Swapping side chains in an antibody Fv against a Spirosoma HPt protein

The target is a protein from Spirosoma that contains an HPt, or histidine phosphotransfer, domain. The sequence used here may cover only part of the full protein.

Target sequence: MTNVARELRVTGAGGGDPTERYQLLDIQFLTELYGDDKEYAACMLETFVDSVLPEFAVIHEQIQAQRWADVHPAIHKLRPTVLMVGLTHLEASLILLESLLFKQDQADRINAIWQDFYTTLQSQHPLLEAEWQRYLTTPNL

Starting Fv: VH: DVQLQESGPGLVKPSQSLSLTCSVTGYSITSAGRWNWIRQFPGNKLEWMGYIDFDGDTEYNPSLKNRVSITRDTSKNQFFLKLNSVTAEDTARYYCTRKQGFLEYWGQGTLVTVSA VL: DIVMTQSQKFMSTSVGDRVSITCKASQNVHWFLAWYQQKPGQSPKLLIYSAQYRFTGVPDRFTGSGSGTDFTLTINNMKSEDLADYFCQQSLQLPFTFGAGTKLELK

Predicted starting complex, target first:
């Protein structure tokens, strides 16, 4: 296994209202990525919540300790995982962080961008839960 | 509906092995999820023992010192707990659980008493 | 291992009270903290995930707060159906660990 994405099966949750707009998830991106394979999509969400989120906590600790050599490869590894669960709005912050980690004297910017990313990620958990349950149980149009 | 049901002997003698089965209905154990064993001691303490995931990969609580193994039979949609060399301290209610992202399902638990 | 400490094993309370149950982690668990309710003869049931968010179907009178090492479960306007054992659990790192529980009892 070479990245955080793993092949998993769909959970089979109940259906949502197909006319309700999604506030958080990039449904177009998810539909392009997974097509009708909701079982595989469910596996990606499970992996993200159960395995990937704790790795972001490790990155948080590394940034607080200014262990930049550890931070860069960790962010590079985890950047695609936010896309795979439809959080495409978070990718730009991670790309910017990677670029700053190659520059000198960027600690204050790195901390500020990371803190915003990390608190945003936590704050989105309830909507992530609700919209993923809806996505998994709603047929694609 | 996903349901989990524990089964196995309720009484085990010291130094023997405890063996339990979790029978799962309404969902395939190979589709998704982490399939856990958790035990609850007299006095209420809960201990996570380990899991087998949908791919068959396992993780164990190191406090169990290699006494524990979790296996599965995908054709019966069951997963199993084996705990070797039991003592009275292993007397507990044993639960099987499913964790999948934000979702959790628990069996009702089965009491196992370790006594001479 | 991360030790989760619930210093109050028993709490006496009355219907209508505000009740606060505390949980302390031996090291930073960020927001990887859940609260469970267990009624007599039942399995534990998830109440709060990610330290502060109610799981689906959980009444608004349950709120979680805290981050890092100090966490609180608050029950506003306690009801008789809320008499149960309450456990915190960290899910940041293996092995996953639980607090020893807090039992709510009537005065």
């Amino acid at each position: 296994m070479t990245n955080v994405a793993r092949e998993l099966r769909v959970t089979g949750a109940g259906g949502g209202d197909p006319t309700e707009r999604y506030q958080l998830l990039d449904i177009q991106f998810l539909t392009e990525l997974y097509g009708d394979d909701k079982e595989y999509a469910a596996c990606m969400l499970e992996t993200f919540v159960d395995s990937v989120l704790p790795e972001f906590a490790v990155i948080h600790e590394q940034i607080q300790a200014q262990r930049w050599a550890d931070v860069h490869p960790a962010i590079h590894k985890l950047r695609p995982t936010v896309l795979m669960v439809g959080l495409t709005h978070l990718e730009a912050s991670l790309i910017l962080l990677e670029s700053l980690l190659f520059k000198q004297d960027q600690a204050d910017r790195i901390n500020a961008i990371w803190q915003d990313f990390y608190t945003t990620l936590q704050s989105q958990h309830p909507l992530l839960e609700a919209e993923w349950q809806r996505y998994l149980t709603t047929p694609n149009l | 509906d996903v349901q989990l049901q524990e089964s196995g002997p309720g009484l085990v003698k010291p130094s023997q092995s405890l063996s339990l089965t979790c029978s799962v209905t309404g969902y395939s154990i190979t589709s998704a999820g982490r399939w856990n064993w958790i035990r609850q001691f007299p006095g209420n303490k809960l201990e996570w023992m380990g899991y087998i995931d949908f791919d068959g990969d396992t993780e164990y609580n190191p406090s169990l010192k290699n006494r524990v193994s979790i296996t599965r039979d995908t054709s019966k949609n069951q997963f199993f707990l084996k705990l070797n060399s039991v003592t009275a301290e292993d007397t507990a209610r044993y639960y099987c659980t499913r964790k999948q992202g934000f979702l959790e399902y628990w069996g009702q638990g089965t009491l196992v008493t370790v006594s001479a | 291992d991360i030790v989760m400490t619930q210093s109050q094993k028993f709490m006496s309370t009355s219907v209508g009270d505000r009740v606060s149950i505390t949980c302390k982690a031996s090291q930073n668990v960020h927001w990887f903290l859940a609260w469970y309710q267990q009624k007599p003869g039942q399995s534990p049931k998830l109440l709060i995930y990610s330290a502060q968010y109610r799981f689906t179907g959980v009444p608004d009178r349950f709120t979680g707060s805290g981050s890092g090492t100090d966490f609180t479960l608050t029950i506003n306007n306690m009801k008789s159906e809320d008499l149960a054992d309450y456990f915190c659990q960290q899910s940041l790192q293996l092995p996953f660990t639980f607090g020893a529980g807090t039992k709510l009892e009537l005065k």

The site is a helical surface formed by two stretches of the target, Ala42 to Glu61 and Tyr118 to Leu136. It mixes acidic side chains with nonpolar and aromatic ones. Binder residues always carry the label VH or VL, unlabelled residues belong to the target, and numbering runs sequentially along each chain instead of following an antibody scheme.

All structures and binding outcomes here are computed predictions, not measurements. Each candidate is built on the best design so far, called the template, and compared with it.

The first candidate swaps VH Asp55 to His in CDR-H2. According to the prediction, it binds about as well as the template. Neither side chain holds a steady contact with the target, so removing the negative charge probably has little to act on. Small shifts elsewhere bring no net gain, and the starting Fv remains the template.

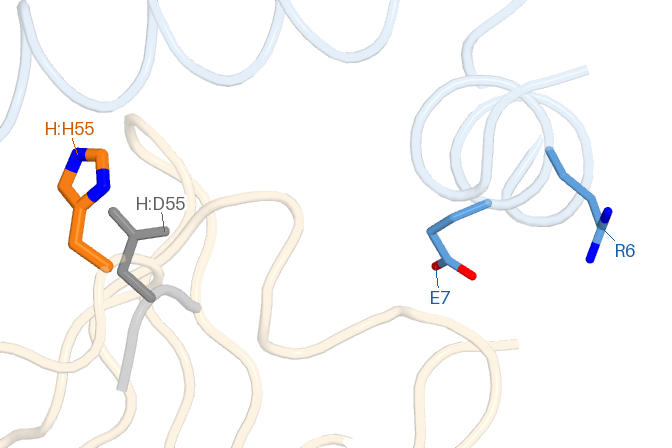
VH Asp55 to His near Arg6 and Glu7, with the old side chain in gray, the new one in orange and the target's residues in blue. Here and below, any dashes link polar atoms that lie close in one sampled model; some don't hold up in repeat predictions, and the text doesn't count them.

The next candidate tries VH Asp55 to Gln. The way I read the prediction, this is a non-event for binding. The neutral amide finds no lasting partner either. With acid, imidazole and amide all faring alike, the position seems to lie outside the working interface. VH Asp55 stays.

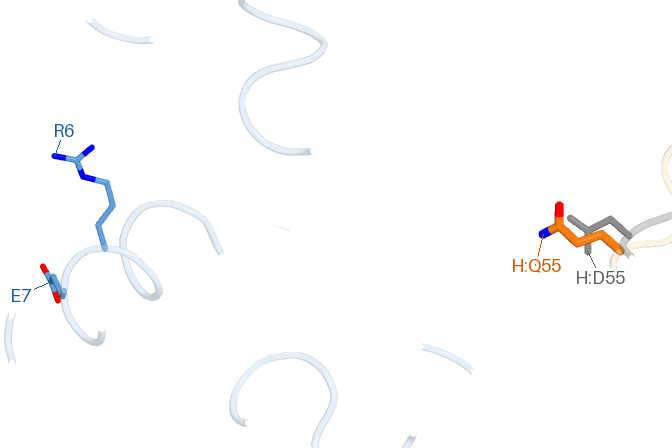
VH Asp55 to Gln, shown with the target's Arg6 and Glu7.

In CDR-L3, a candidate swaps VL Leu92 to Asn. Should the binder carry it, its affinity is expected to fall sharply. The leucine rests against Pro54, whose ring offers a nonpolar surface. Asparagine is similar in size but polar, and plausibly a poor partner for that ring. The variant has no reliable pose, so its contacts cannot be read, and the swap is dropped.

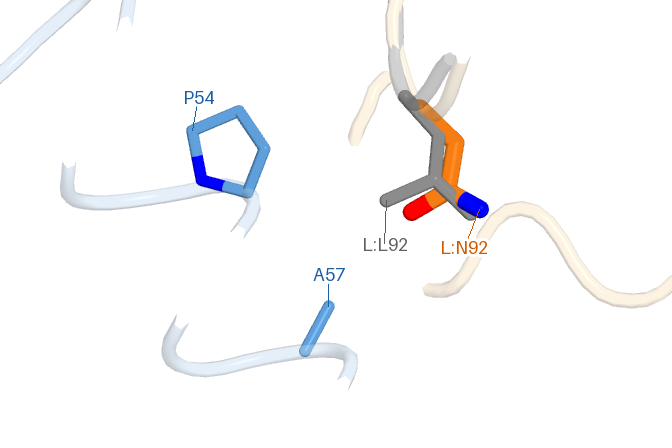
VL Leu92 to Asn beside Pro54 and Ala57, with the variant laid onto the template's pose.

Binding is next modelled for VL Tyr53 to Glu in CDR-L2, which hurts it badly. The tyrosine lies against His125 and Pro126 and hydrogen bonds to the backbone of Gln122. Glutamate has no ring to cover that surface and brings a negative charge to an already acidic site. No trustworthy complex emerges, so either explanation is an inference. The tyrosine is kept.

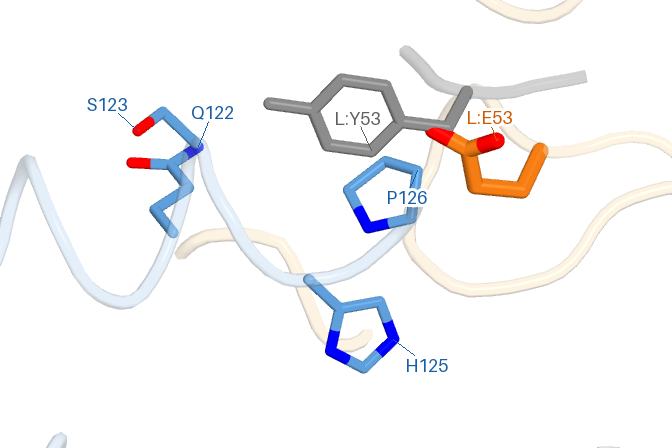
VL Tyr53 to Glu, shown with Gln122, Ser123, His125 and Pro126.

Another candidate pairs VH Phe102 to Leu in CDR-H3 with VL Ser91 to Pro in CDR-L3: likely a poorer binder than the template. The phenylalanine packs against Val49, Leu128 and Glu129, whereas the smaller leucine reaches only Glu129. Neither serine nor proline at VL 91 touches the target steadily, though proline could reshape the loop. VL Trp31 also leaves His125, and VL Tyr49 leaves Glu129. Lost nonpolar packing is a plausible cause, but the blame cannot be split between the swaps. Neither is kept.

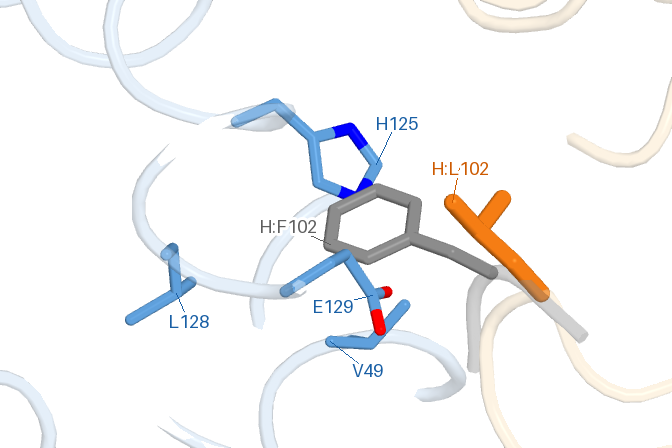
VH Phe102 to Leu, shown with Val49, His125, Leu128 and Glu129.

In CDR-H1, the next swap is VH Tyr27 to Ile. According to the prediction, this variant binds better than the template. The tyrosine has no steady contact, while the isoleucine touches Asn3 near the target's N terminus. Farther along the loop, VH Ala32 settles against Ala42 and Cys43, and VH Arg34 trades its hydrogen bond to Ser51 for a salt bridge with Asp50. VH Gly33 and VH Gln100 loosen their hold on Glu46. The benefit may come from a reseated loop more than from the isoleucine's own contact. This candidate becomes the template.

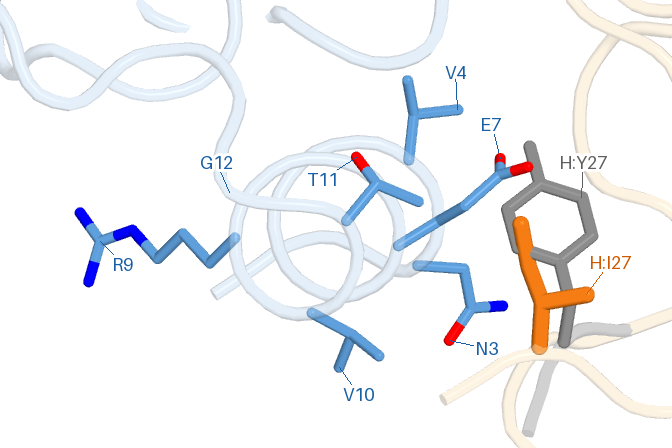
VH Tyr27 to Ile, with target residues including Asn3, Val4, Glu7 and Arg9.

Back in CDR-H2, a candidate swaps VH Phe54 to Leu. As I see the modelled result, it is a loss for binding. In the current template the ring spans Cys43 and Glu46, but leucine touches only Cys43. Even a charged residue like glutamate has a hydrocarbon stem to pack against, and a broad ring appears to cover it better. The template is unchanged.

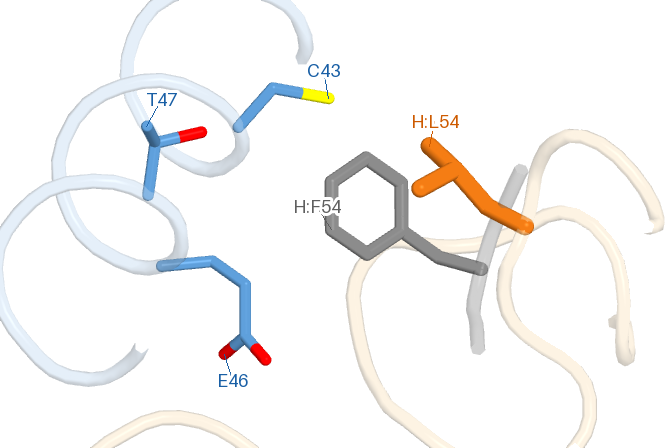
VH Phe54 to Leu, shown with Cys43, Glu46 and Thr47.

The following candidate swaps VL Leu92 to Gly. Should the binder carry this change, its predicted affinity drops steeply. Glycine leaves no side chain to meet Pro54 and makes the backbone more flexible, and the complex can no longer be placed with confidence. Taken with the asparagine result, this suggests that the position needs nonpolar bulk. VL Leu92 stays.

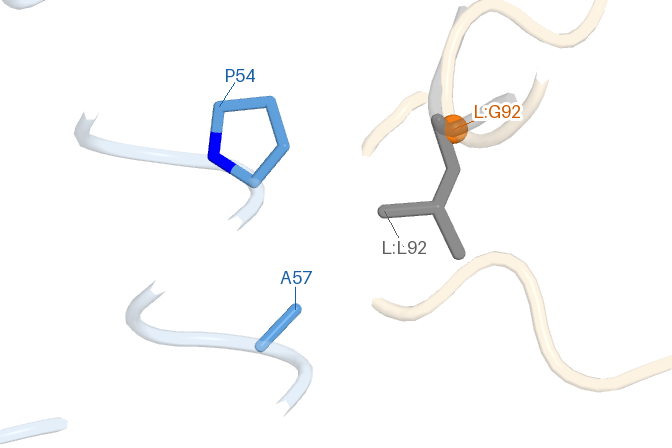
VL Leu92 to Gly beside Pro54 and Ala57, with the variant overlaid on the template's pose.

Binding is then computed for VH Gly33 to Tyr in CDR-H1, which weakens it. The glycine only grazes Glu46, while the tyrosine packs against both Glu46 and Val4, and some hydrogen bonds form elsewhere. Its neighbours pay, however: VH Ala32 leaves Ala42, and VH Arg34 loses its packing and salt bridge with Asp50. The large ring seems to disturb contacts worth more than those it adds, and it is not kept.

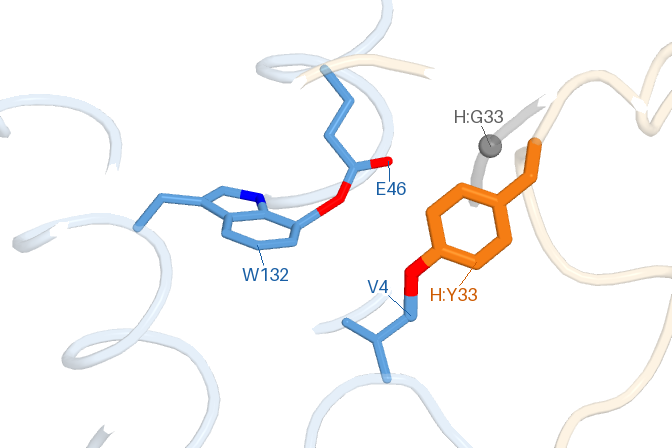
VH Gly33 to Tyr, shown with Val4, Glu46 and Trp132.

Next comes VL Tyr53 to Ser: likely a far poorer binder than the template. Here the tyrosine lies along Gln122, Ser123, His125 and Pro126 and hydrogen bonds to the Gln122 backbone. Serine retains a hydroxyl but lacks the reach, merely brushing Pro126 and Glu129. Since neutral serine and charged glutamate both fare so poorly, the missing ring is the likeliest shared cause. VL Tyr53 remains.

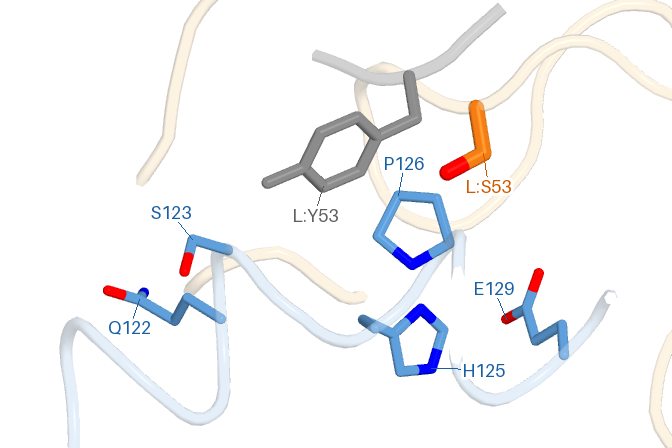
VL Tyr53 to Ser, shown with Gln122, Ser123, His125, Pro126 and Glu129.

In CDR-H3, a candidate swaps VH Phe102 to Lys. According to the prediction, it binds much worse than the template. The ring sits among Val49, His125 and Glu129. Lysine might in principle pair with the glutamate, but the variant yields no dependable pose. This spot probably favors a flat nonpolar group over a flexible chain whose charge is costly to bury. The swap is discarded.

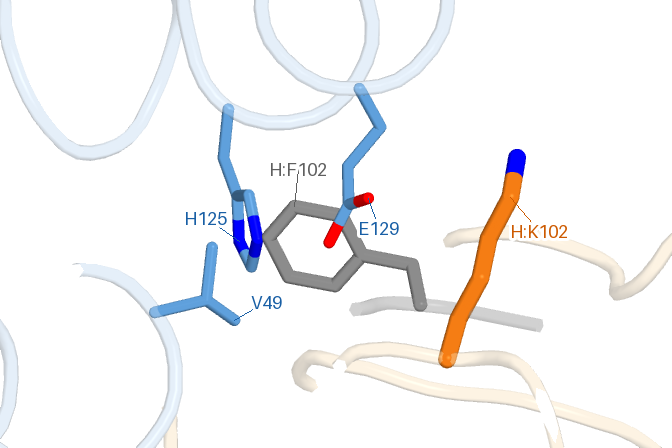
VH Phe102 to Lys, shown with Val49, His125 and Glu129.

The next swap is VH Gly33 to Ala. My reading of the prediction is that this is a gain for binding. Like glycine, alanine hardly touches Glu46, so direct contact does not explain the result. Elsewhere, VH Gln100 gains a hydrogen bond to Gln133 and VH Phe102 reaches Leu128, while a few VL contacts fade. A methyl group may steady the loop without the crowding that tyrosine seems to cause. This candidate becomes the template.

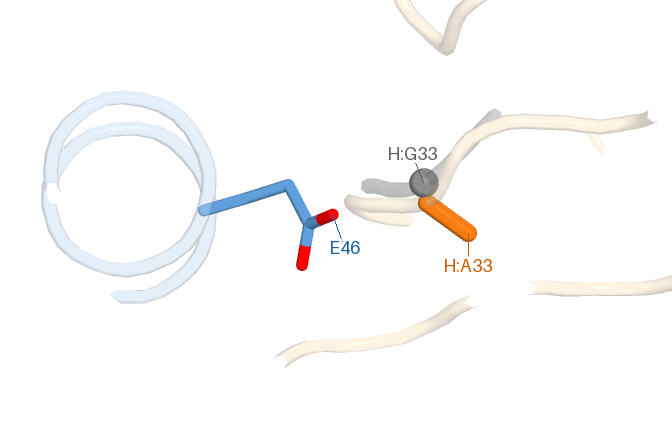
VH Gly33 to Ala, shown with the target's Glu46.

A further candidate combines VH Gly101 to Arg with VH Glu104 to Met, both in CDR-H3. Should the binder carry the pair, its affinity is predicted to rise. The glycine offers only a backbone hydrogen bond to Glu46. Arginine keeps that bond, packs against Glu46, Val49 and Trp132, forms a salt bridge with Glu129 and hydrogen bonds to Gln133, which VH Gln100 releases. VH Phe102 moves from Leu128 to Trp132. Arginine's long stem and charged tip suit this mixed surface. Neither residue at VH 104 makes a steady contact, but removing an acid near an acidic target could also help, so the credit belongs to the pair. Both swaps enter the template.

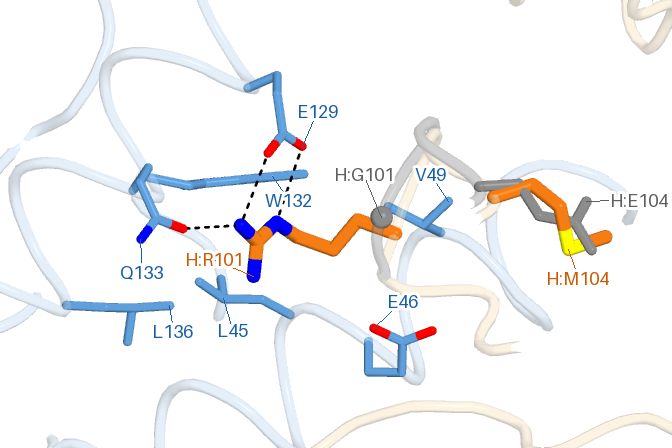
VH Gly101 to Arg and VH Glu104 to Met, with target residues including Glu46, Val49, Glu129, Trp132 and Gln133.

Binding is now modelled for VL His30 to Phe in CDR-L1, which lowers it. Both rings pack against Ala57, His60 and Glu61, but only histidine hydrogen bonds to Glu61 and Tyr118. VH Arg101 also loses its packing against Glu46. With the local packing preserved, the ring's nitrogens appear to be what is missed. VL His30 is retained.

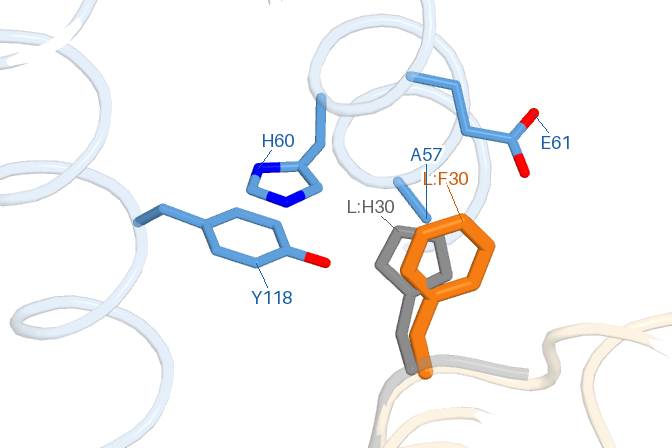
VL His30 to Phe, shown with Ala57, His60, Glu61 and Tyr118.

In CDR-H3, a candidate carries VH Leu103 to Lys: likely on par with the template. Both side chains pack against Glu129, and lysine adds a salt bridge to it. VH Arg101 picks up Leu45, while VH Phe102 loses Trp132. Glu129 already pairs with VH Arg101, so another positive partner may add little. The template stands.

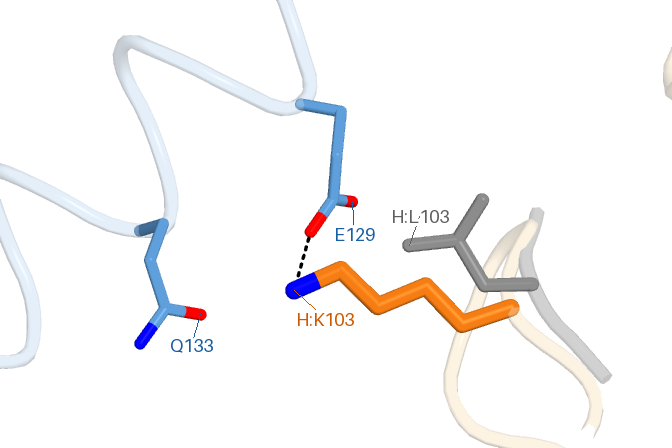
VH Leu103 to Lys, shown with Glu129 and Gln133.

The best design overall carries VH Tyr27 to Ile, VH Gly33 to Ala, VH Gly101 to Arg and VH Glu104 to Met, with VL unchanged. It is predicted to bind far better than the starting Fv, through a confidently modelled interface.

Final Fv: VH: DVQLQESGPGLVKPSQSLSLTCSVTGISITSAARWNWIRQFPGNKLEWMGYIDFDGDTEYNPSLKNRVSITRDTSKNQFFLKLNSVTAEDTARYYCTRKQRFLMYWGQGTLVTVSA VL: DIVMTQSQKFMSTSVGDRVSITCKASQNVHWFLAWYQQKPGQSPKLLIYSAQYRFTGVPDRFTGSGSGTDFTLTINNMKSEDLADYFCQQSLQLPFTFGAGTKLELK

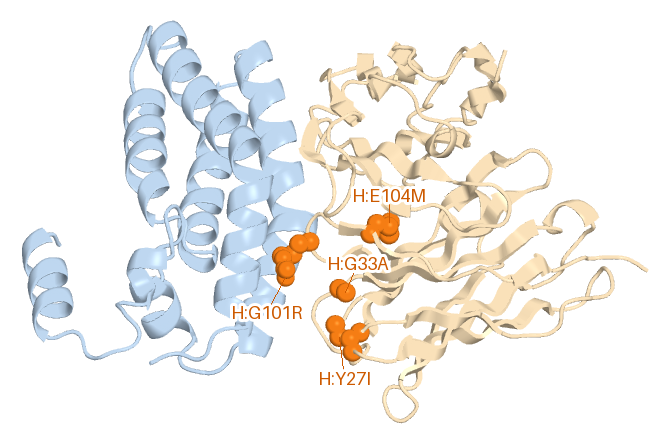
The whole final complex, with the target in pale blue, the binder in pale orange and the side chains that differ from the start as orange spheres.

Against this target, the predictions favor aromatic rings at VL 53 over His125 and Pro126, at VH 102 among Val49, Leu53, His125 and Trp132, and at VH 54 over Cys43 and Glu46. They favor nonpolar bulk at VL 92 against Pro54, and a hydrogen-bonding ring at VL 30 for Glu61 and Tyr118. VL Trp31 and VL Phe32 add packing around Leu53, though neither is tested by a swap.

Positive charges in the favored design meet the target's acids: VH Arg34 and VH Lys99 at Asp50, and VH Arg101, introduced together with VH Met104, at Glu129. In CDR-H1, isoleucine at VH 27 and a small alanine at VH 33 are preferred, perhaps for how they seat the loop. Little is gained from the swaps at VH 55 or from lysine at VH 103. The predictions advise against trading the contact rings for smaller or charged side chains, making VL 92 polar or bare, removing the hydrogen bonds at VL 30, and putting a bulky ring at VH 33.